# A three-helix minibinder against an HPt domain: the interface, residue by residue

## The starting design and how it sits

The target is an HPt domain-containing protein from Gammaproteobacteria. HPt domains are helical modules that relay phosphoryl groups in bacterial signalling. Every structure and every binding outcome described here is a computed prediction, not a laboratory measurement.

Target sequence: MLMVWNRTLTGNDPQIEALCRRYIASLGDKRAALEAAWRGCCADGDRESALRELASLAHRLAGSAGSYGFDELGLQARNVDRLASILLANPASTAGKNLAFEVTGLLDAIDAARQQS

Starting design: SELEELIKEFGLDESNVQSLLDFLKNLREDFREQGSSDEDFFESFRRVVKFFGKENGLSPEQVKRLTEVLKKEA

Structure prediction before any mutation:
């Protein structure tokens, strides 16, 4: 019932559906911010700051997406948050080998969530 | 707590109420991120709790009481 309740936020009440549409509309800005942070992680500049920003954005998205019924998006965001955080704590970690793949997956999951509207 | 007492009194599922509370807290952050007023947030807050109450068979008076208690938590 809980998951059904969260998913019905998208379908049955005009005012609740408006809140979901508002969230979906915000995903474009969130995608742009994630992509910009990722570009910073790949650049020669302040990589630690960019990685902190990437982790922060992913963490917030992971916390919100499930509440709006986007469970897959939330899981993808949690994965990016986790890998980015590991790299922040241990710059020599092999977590970086998978981060690009997970970031690509997260951006794709955002695009998929936006298409479901 | 006052919320725990309402959950028992209204026969609500504690996990469903916790999910409602989590949703309302996230909604507040979304509204603040978008620059929306606290007034607009609490209007949406009220409507979400009303929807939850409707789905759980609560009377208008029960919804009012639940809303007041949840405002203290959010």
């Amino acid at each position: 019932m809980l998951m059904v309740w969260n998913r019905t936020l998208t379908g049955n009440d005009p005012q609740i559906e408006a809140l979901c549409r508002r969230y979906i509309a915000s995903l474009g800005d969130k995608r742009a911010a994630l992509e910009a942070a990722w570009r910073g992680c790949c650049a020669d500049g302040d990589r630690e700051s960019a990685l902190r920003e990437l982790a922060s954005l992913a963490h917030r998205l992971a916390g919100s997406a499930g509440s709006y019924g986007f469970d897959e998006l939330g899981l993808q965001a949690r994965n990016v948050d986790r890998l980015a955080s590991i790299l922040l704590a241990n710059p020599a970690s092999t977590a970086g080998k998978n981060l690009a793949f997970e970031v690509t997956g997260l951006l794709d999951a955002i695009d998929a969530a936006r298409q479901q509207s | 707590s006052e919320l725990e007492e309402l959950i028992k009194e209204f026969g609500l599922d504690e996990s469903n109420v916790q999910s409602l509370l989590d949703f309302l807290k996230n909604l507040r952050e979304d509204f603040r991120e978008q620059g929306s007023s606290d007034e607009d947030f609490f209007e949406s807050f009220r409507r979400v709790v009303k929807f939850f109450g409707k789905e759980n068979g609560l009377s208008p008076e029960q919804v009012k009481r639940l809303t007041e208690v949840l405002k203290k938590e959010a």

The starting design is a 74-residue minibinder that meets the target mainly through its helices 2 and 3. On helix 2, binder residue F23 sits against target residues L9, S67 and Y68, while L27 and F31 cover target L19, with F31 also reaching target R22. Polar contacts surround this greasy strip. Binder N26 hydrogen-bonds to target S67 and to the backbone of target G63, binder D30 hydrogen-bonds to target Y68, and binder E33 forms salt bridges with target K30 and R60. In the loop after helix 2, binder S36 hydrogen-bonds to target R22. Helix 3 adds F51, against target W5, D13 and I16, and F52, also against W5, with R47 and V48 resting on target Q15 and I16 respectively.

Each candidate below carries one or two replacements and is compared with the parent, the best design so far. A candidate becomes the new parent only if it is predicted to bind better.

## Helix 2 and its aromatic neighbours on helix 3

The first candidate carries D30L, midway along the contact face of helix 2. In the parent, D30 hydrogen-bonds to target Y68. Predicted binding affinity following D30L turns out lower, and the parent stays. The model no longer places the binder reliably on the target, so no new contacts can be read. Leucine cannot replace the lost hydrogen bond, which may contribute, but the contacts alone do not settle the matter.

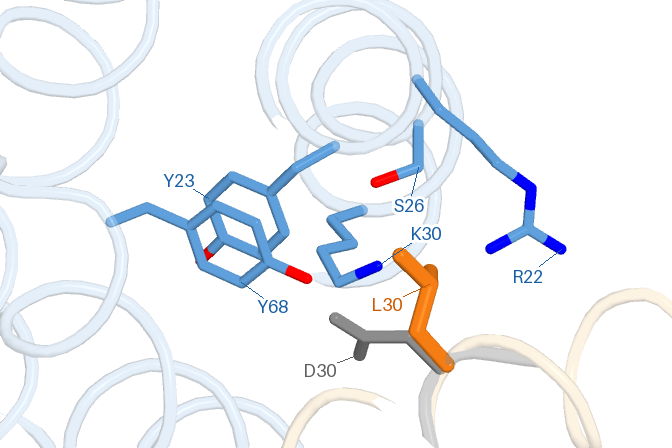
Close-up of D30L laid onto the earlier design's pose, with the old side chain gray, the new one orange, and target residues R22, Y23, S26, K30 and Y68 blue. In every panel, a dashed line is a polar contact in that particular model; the description keeps to bonds found in a majority of the models.

The next candidate pairs F23Q on helix 2 with F51Y on helix 3. F23 covers target L9, S67 and Y68; F51 covers target W5, D13 and I16. Once F23Q and F51Y are introduced, the binder becomes a weaker binder by prediction, and neither is kept. Again the complex has no dependable arrangement. Glutamine is a polar stand-in for an aromatic ring in a largely greasy spot, a plausible cause, though the pair does not show which replacement does the harm.

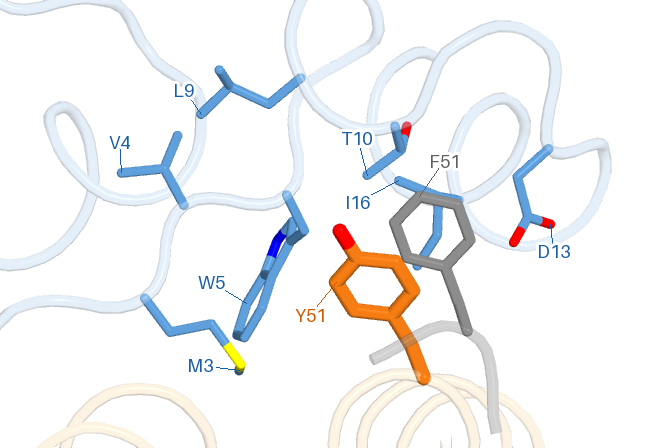
Close-up of F51Y, with target residues M3, V4, W5, L9, T10, D13 and I16.

S15R lies near the start of helix 2, where S15 has no lasting contact with the target. Where S15R is made, this binder's predicted affinity is preserved, and the parent is retained. The arginine finds no stable partner either. That probably explains the result: a longer, charged side chain matters little where it meets nothing.

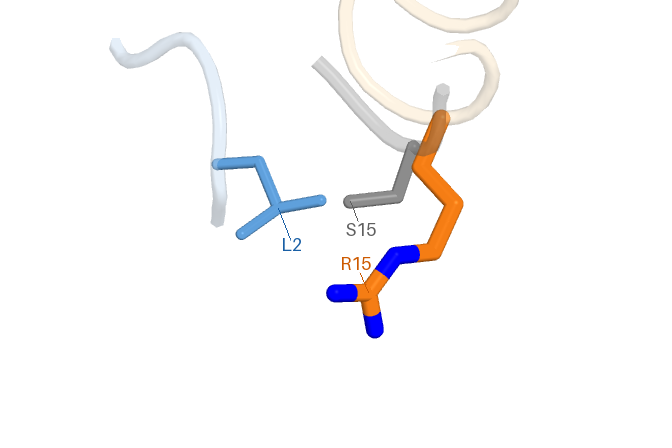
Close-up of S15R, with target residue L2.

F23A returns to the aromatic site on its own. The parent's F23 still lies against target L9, S67 and Y68. Predicted binding affinity following F23A turns out lower, so F23 remains. The model gives no trustworthy pose for this candidate. Alanine is much smaller than phenylalanine and has no ring, so the likeliest reason is that it leaves this part of the target poorly covered.

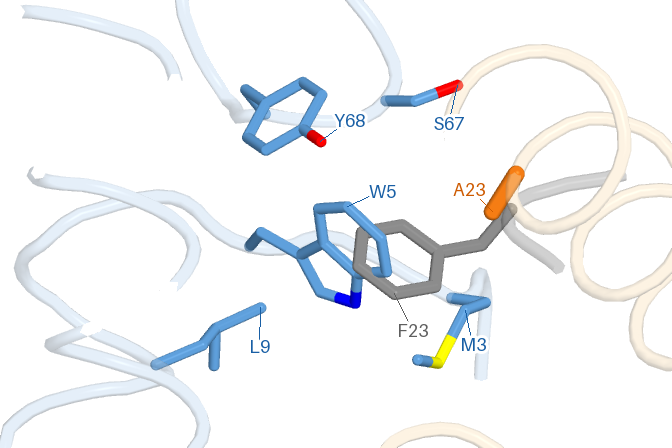
Close-up of F23A, with target residues M3, W5, L9, S67 and Y68.

Another candidate combines E33A with F51Y. E33 forms salt bridges with target K30 and R60, and F51 touches target W5, D13 and I16. Once E33A and F51Y are introduced, the design is expected to be neither a tighter nor a weaker binder, and the parent is unchanged. A33 makes no stable contact, while Y51 keeps the old neighbours and adds target L9. Binder D30 now pairs with target K30, giving up its bond to Y68, and N26 loses its bond to S67. The new charge pair may offset part of what E33 gave.

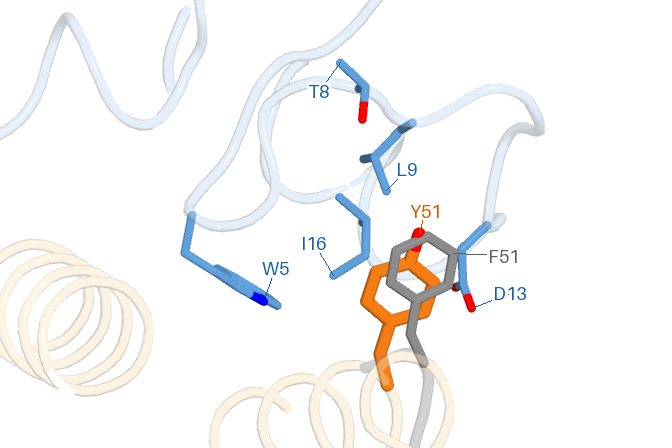
Close-up of F51Y, with target residues W5, T8, L9, D13 and I16.

F31W and F52E come together next. F31 on helix 2 sits over target L19 and R22; F52 on helix 3 rests against target W5. Where F31W and F52E are made, this binder's predicted affinity falls, and both are dropped. No reliable pose survives to show the new contacts. Placing a charged glutamate where a phenylalanine met tryptophan is an unpromising exchange, but the larger ring at position 31 could equally be at fault.

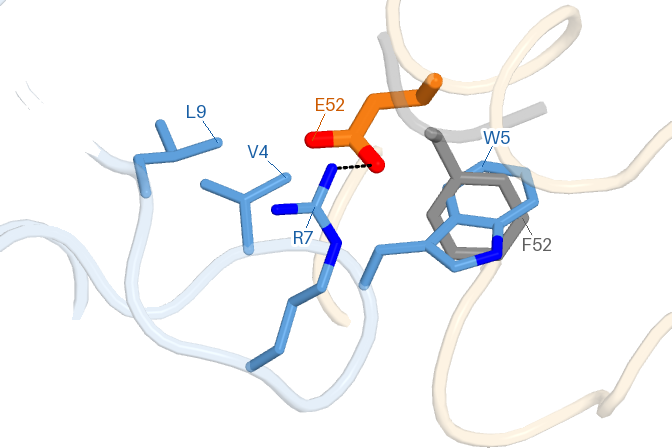
Close-up of F52E, with target residues V4, W5, R7 and L9.

## Helix 3 and the flanks of helix 2

R47V falls on helix 3, where R47 lies along target Q15. Predicted binding affinity following R47V turns out higher, and the valine is carried forward in a new parent. V47 keeps Q15 and adds target I16, so a likely reason is that a compact greasy side chain suits the isoleucine better than a charged one. Elsewhere, binder D30 trades its bond with target Y68 for a salt bridge with target K30, E33 gives up K30, and N26 loses its bond to S67.

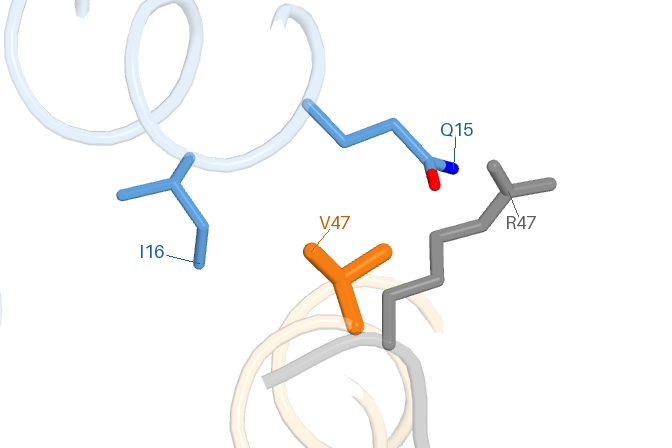
Close-up of R47V, with target residues Q15 and I16.

From this parent, a candidate joins L20Y, early in helix 2, with S36Y in the loop. L20 now has no lasting contact, whereas S36 hydrogen-bonds to target R22. Once L20Y and S36Y are introduced, the binder becomes a weaker binder in the model, and the parent holds. Y20 does reach target L2, and Y36 lies against R22 without the former hydrogen bond. That lost bond is a possible cause, although the pair leaves the blame unassigned.

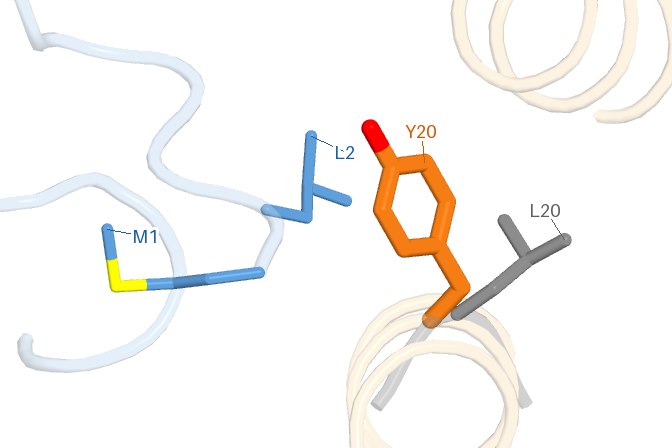
Close-up of L20Y, with target residues M1 and L2.

E29K reverses a charge on helix 2, where E29 makes only a marginal contact with target R60. Where E29K is made, this binder's computed affinity falls, and E29 stays. K29 has no stable contact at all. Since lysine and arginine are both positively charged, repulsion near R60 is a reasonable inference, with the loss of a favorable negative charge pointing the same way.

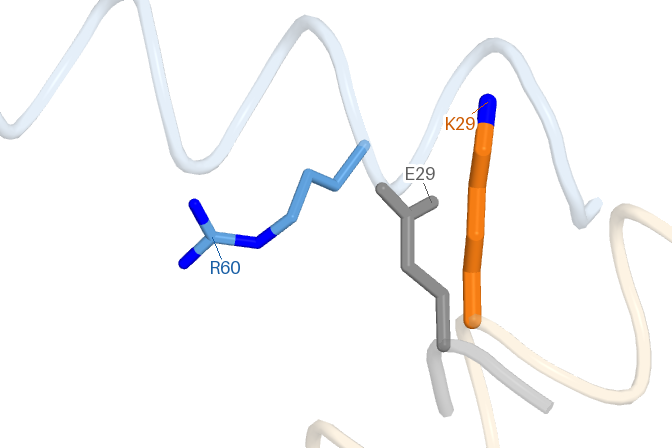
Close-up of E29K, with target residue R60.

N16V and S44G are tried together. N16, near the start of helix 2, touches target M1 and hydrogen-bonds to its backbone; S44, at the start of the helix 3 contact face, grazes target L19. Predicted binding affinity following N16V and S44G turns out unchanged, so neither is adopted. V16 loses its hold on M1, G44 still grazes L19, and binder D30 gains a contact with target Y23. The contact at M1 may simply be worth little.

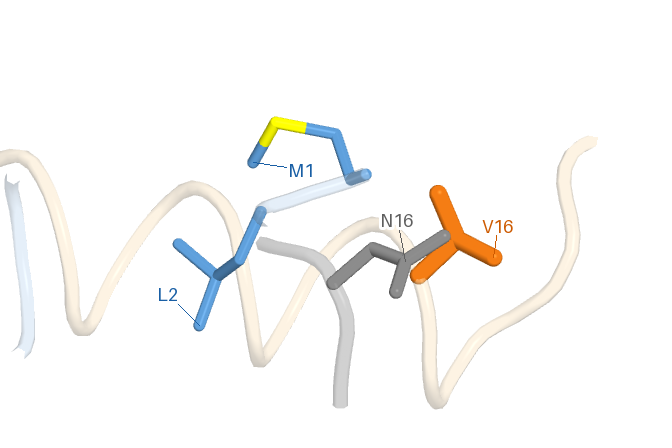
Close-up of N16V, with target residues M1 and L2.

## Position 30 and its surroundings

D30L now appears again, this time in the parent that carries V47. Here D30 forms a salt bridge with target K30 rather than a hydrogen bond to Y68. Once D30L is introduced, the binder becomes a tighter binder by prediction, and L30 enters the new parent. It lies against target R22 and Y23, probably because a greasy side chain can use the tyrosine ring and the carbon chain of the arginine. Binder E33 takes over the salt bridge with K30, letting go of R60; N26 touches target S64, and Q34 hydrogen-bonds to the backbone of R22. The same replacement failed in the starting design, so its value appears to depend on its setting.

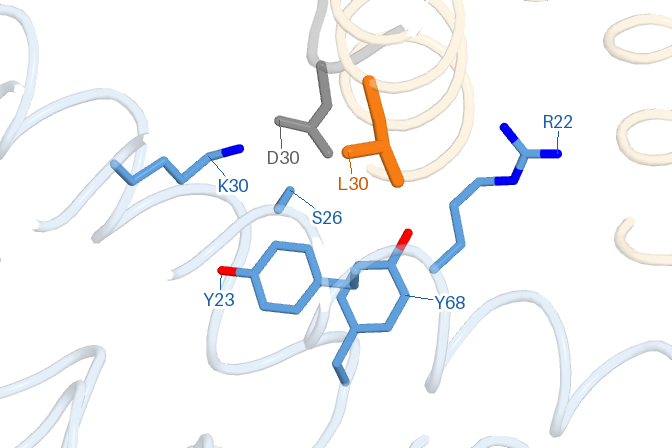
Close-up of D30L, with target residues R22, Y23, S26, K30 and Y68.

E29Q and L30Y change two adjacent residues. In this parent E29 forms a salt bridge with target R60, and L30 covers target R22 and Y23. Where E29Q and L30Y are made, this binder's predicted affinity drops steeply, and the parent is kept. The pose is no longer dependable. Glutamine lacks the charge needed to pair with R60, and tyrosine is bulkier and more polar than leucine; either could matter, and the candidate does not separate them.

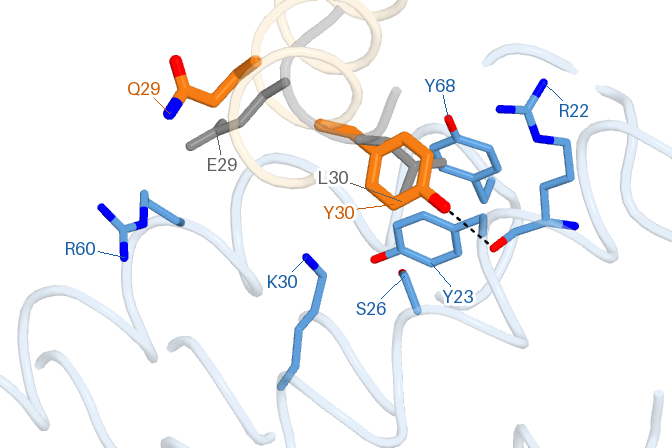
Close-up of L30Y and E29Q, with target residues R22, Y23, S26, K30, R60 and Y68.

S44A trims a hydroxyl from helix 3, where S44 lies against target L19. Predicted binding affinity following S44A turns out unchanged, and the serine stays. A44 keeps the same neighbor. The two side chains are similar in size, and the hydroxyl has no listed partner on the target, so its removal probably costs little.

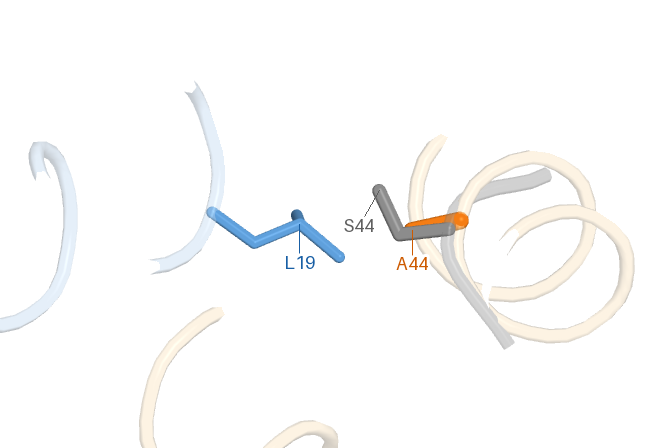
Close-up of S44A, with target residue L19.

N16S and L30I are combined next. N16 now only grazes target M1, and L30 covers target R22 and Y23. Once N16S and L30I are introduced, the binder becomes a weaker binder in the prediction, and both are set aside. S16 has no stable contact, while I30 holds the same two residues as leucine. Binder N26, however, loses target G63 and S64, and S44 loses L19. The branched isoleucine may fit less well than leucine, but the direct contacts at position 30 do not show it.

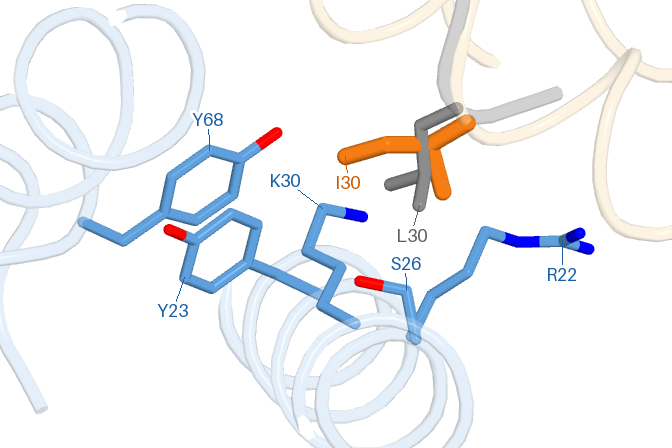
Close-up of L30I, with target residues R22, Y23, S26, K30 and Y68.

## The loop, the end of helix 3 and the aromatic site

S36Y is tested alone in the loop, where S36 hydrogen-bonds to target R22. Where S36Y is made, this binder's modelled affinity drops steeply, and S36 is retained. No credible pose remains. Tyrosine is far larger than serine, so crowding beside R22 is the simplest inference, and it agrees with the weaker pairing of S36Y and L20Y.

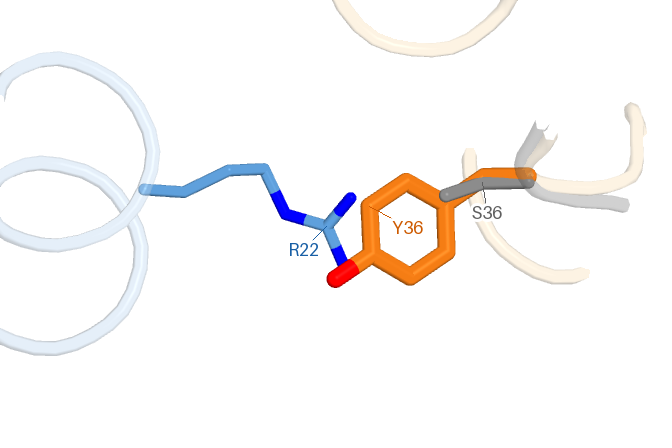
Close-up of S36Y laid onto the earlier design's pose, with target residue R22.

E55D shortens an acidic side chain towards the end of helix 3, where E55 has no lasting contact. Predicted binding affinity following E55D turns out unchanged, and the parent stands. D55 gains a hydrogen bond to target W5 and binder F51 reaches target D13, while S44 loses L19. Small gains and losses may cancel, though the contacts do not prove it.

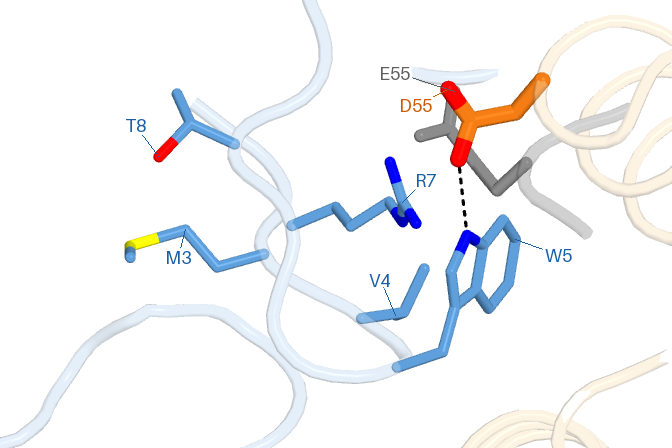
Close-up of E55D, with target residues M3, V4, W5, R7 and T8.

F23W is paired with K72P. In this parent F23 touches target W5, S67 and Y68; K72, in the tail beyond helix 3, touches nothing. Once F23W and K72P are introduced, the binder becomes a tighter binder by prediction, and both pass into the new parent. W23 covers target L9, I16, S67 and Y68, and N26 exchanges its bond to the G63 backbone for one to S67. F51 moves from W5 to L9. The broader aromatic surface of tryptophan is the likelier source of the gain, since P72 also touches nothing, but the pair does not isolate it.

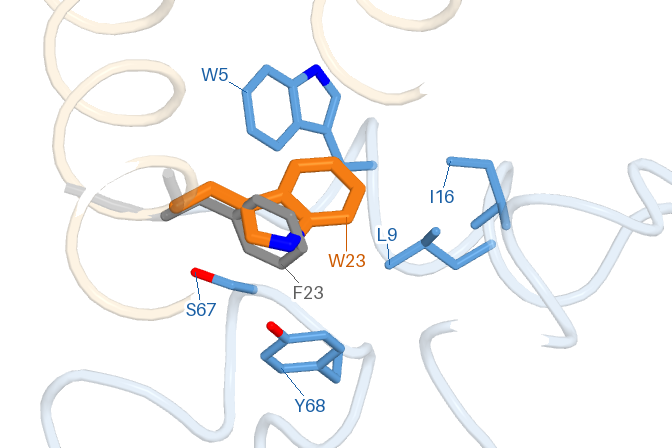
Close-up of F23W, with target residues W5, L9, I16, S67 and Y68.

L30G and F31Q strip two neighboring greasy side chains from helix 2. L30 covers target R22 and Y23, and F31 covers target L19 and R22. Where L30G and F31Q are made, this binder's predicted affinity drops steeply, and neither is taken up. Both positions lose their lasting contacts and the binder shifts on the target. L27 also releases L19, and N26 and Q34 lose hydrogen bonds. Loss of greasy surface is the probable reason, shared between the two positions.

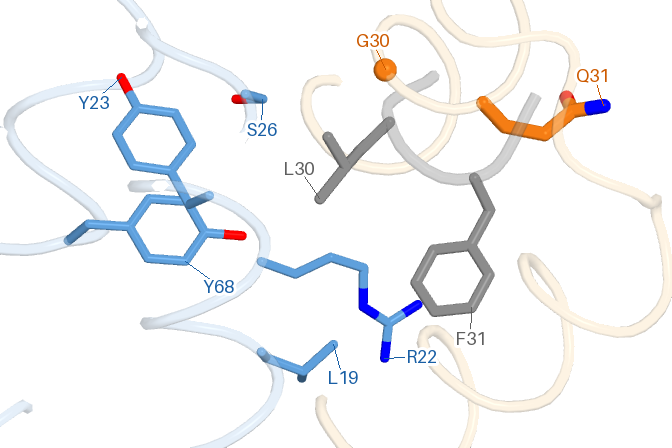
Close-up of L30G and F31Q, with target residues L19, R22, Y23, S26 and Y68.

W23F and N26A change two helix 2 residues at once. W23 covers target L9, I16, S67 and Y68; N26 touches target S64 and hydrogen-bonds to S67. Predicted binding affinity following W23F and N26A turns out lower, and the parent is kept. F23 returns to W5, S67 and Y68, losing L9 and I16, while A26 keeps S64 but not the hydrogen bond. The smaller ring and the missing polar group are both credible causes, and their shares remain unknown.

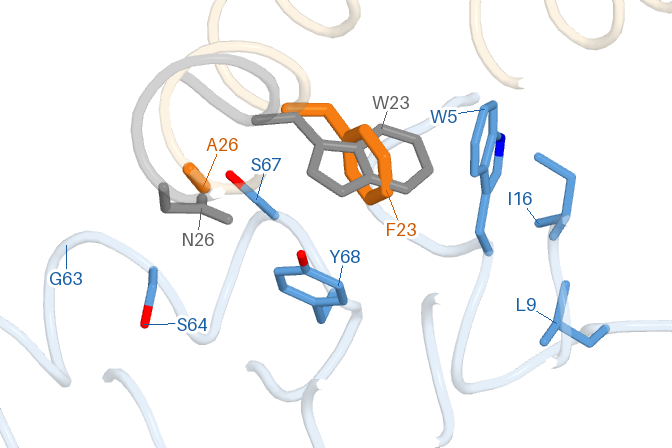
Close-up of W23F and N26A, with target residues W5, L9, I16, G63, S64, S67 and Y68.

## The best design

The best design is therefore the parent carrying R47V, D30L, F23W and K72P. It is predicted to bind far better than the starting design, and its modelled interface is confident.

Best design: SELEELIKEFGLDESNVQSLLDWLKNLRELFREQGSSDEDFFESFRVVVKFFGKENGLSPEQVKRLTEVLKPEA

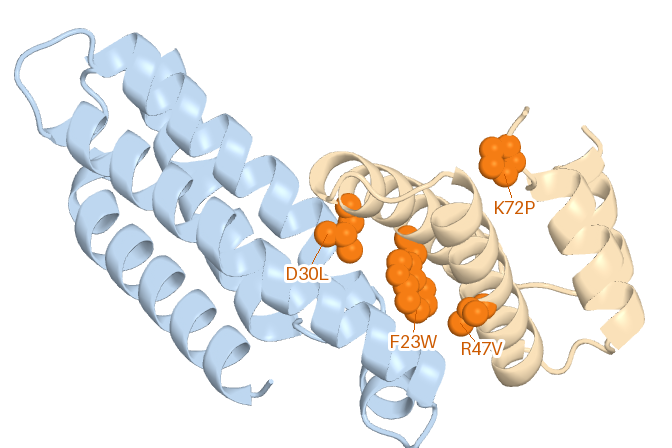
The whole final complex, with the target pale blue, the binder pale orange, and the side chains that differ from the starting design shown as orange spheres.

## What this target wants from a binder

The predictions favor a greasy strip along helix 2, framed by a few well-placed polar groups. Position 23 calls for a large aromatic side chain to cover target L9, I16, S67 and Y68. Alanine alone weakens the prediction, and tryptophan looks better than phenylalanine, though both comparisons of those two include a second replacement. Position 30 favors leucine against target R22 and Y23, but only once V47 is present; isoleucine, tyrosine and glycine all appear in weaker candidates, each alongside another change. Phenylalanine at position 31 covers L19 and R22, and its replacements were likewise never tested alone.

On helix 3, a compact greasy residue at position 47 suits Q15 and I16. Position 51 wants an aromatic ring, and tyrosine seems tolerable there. Position 44 accepts small side chains.

Among the polar positions, 36 should stay small and able to hydrogen-bond to target R22, since tyrosine is strongly disfavored. Position 29 should stay negative near target R60, and a positive charge there is best avoided. E33 pairs with target K30 in the best design, yet the starting design tolerates its loss alongside F51Y. N26 supplies a hydrogen bond to S67 whose separate worth is untested. Positions 15 and 55, at the edges, offer little to gain from the replacements tried.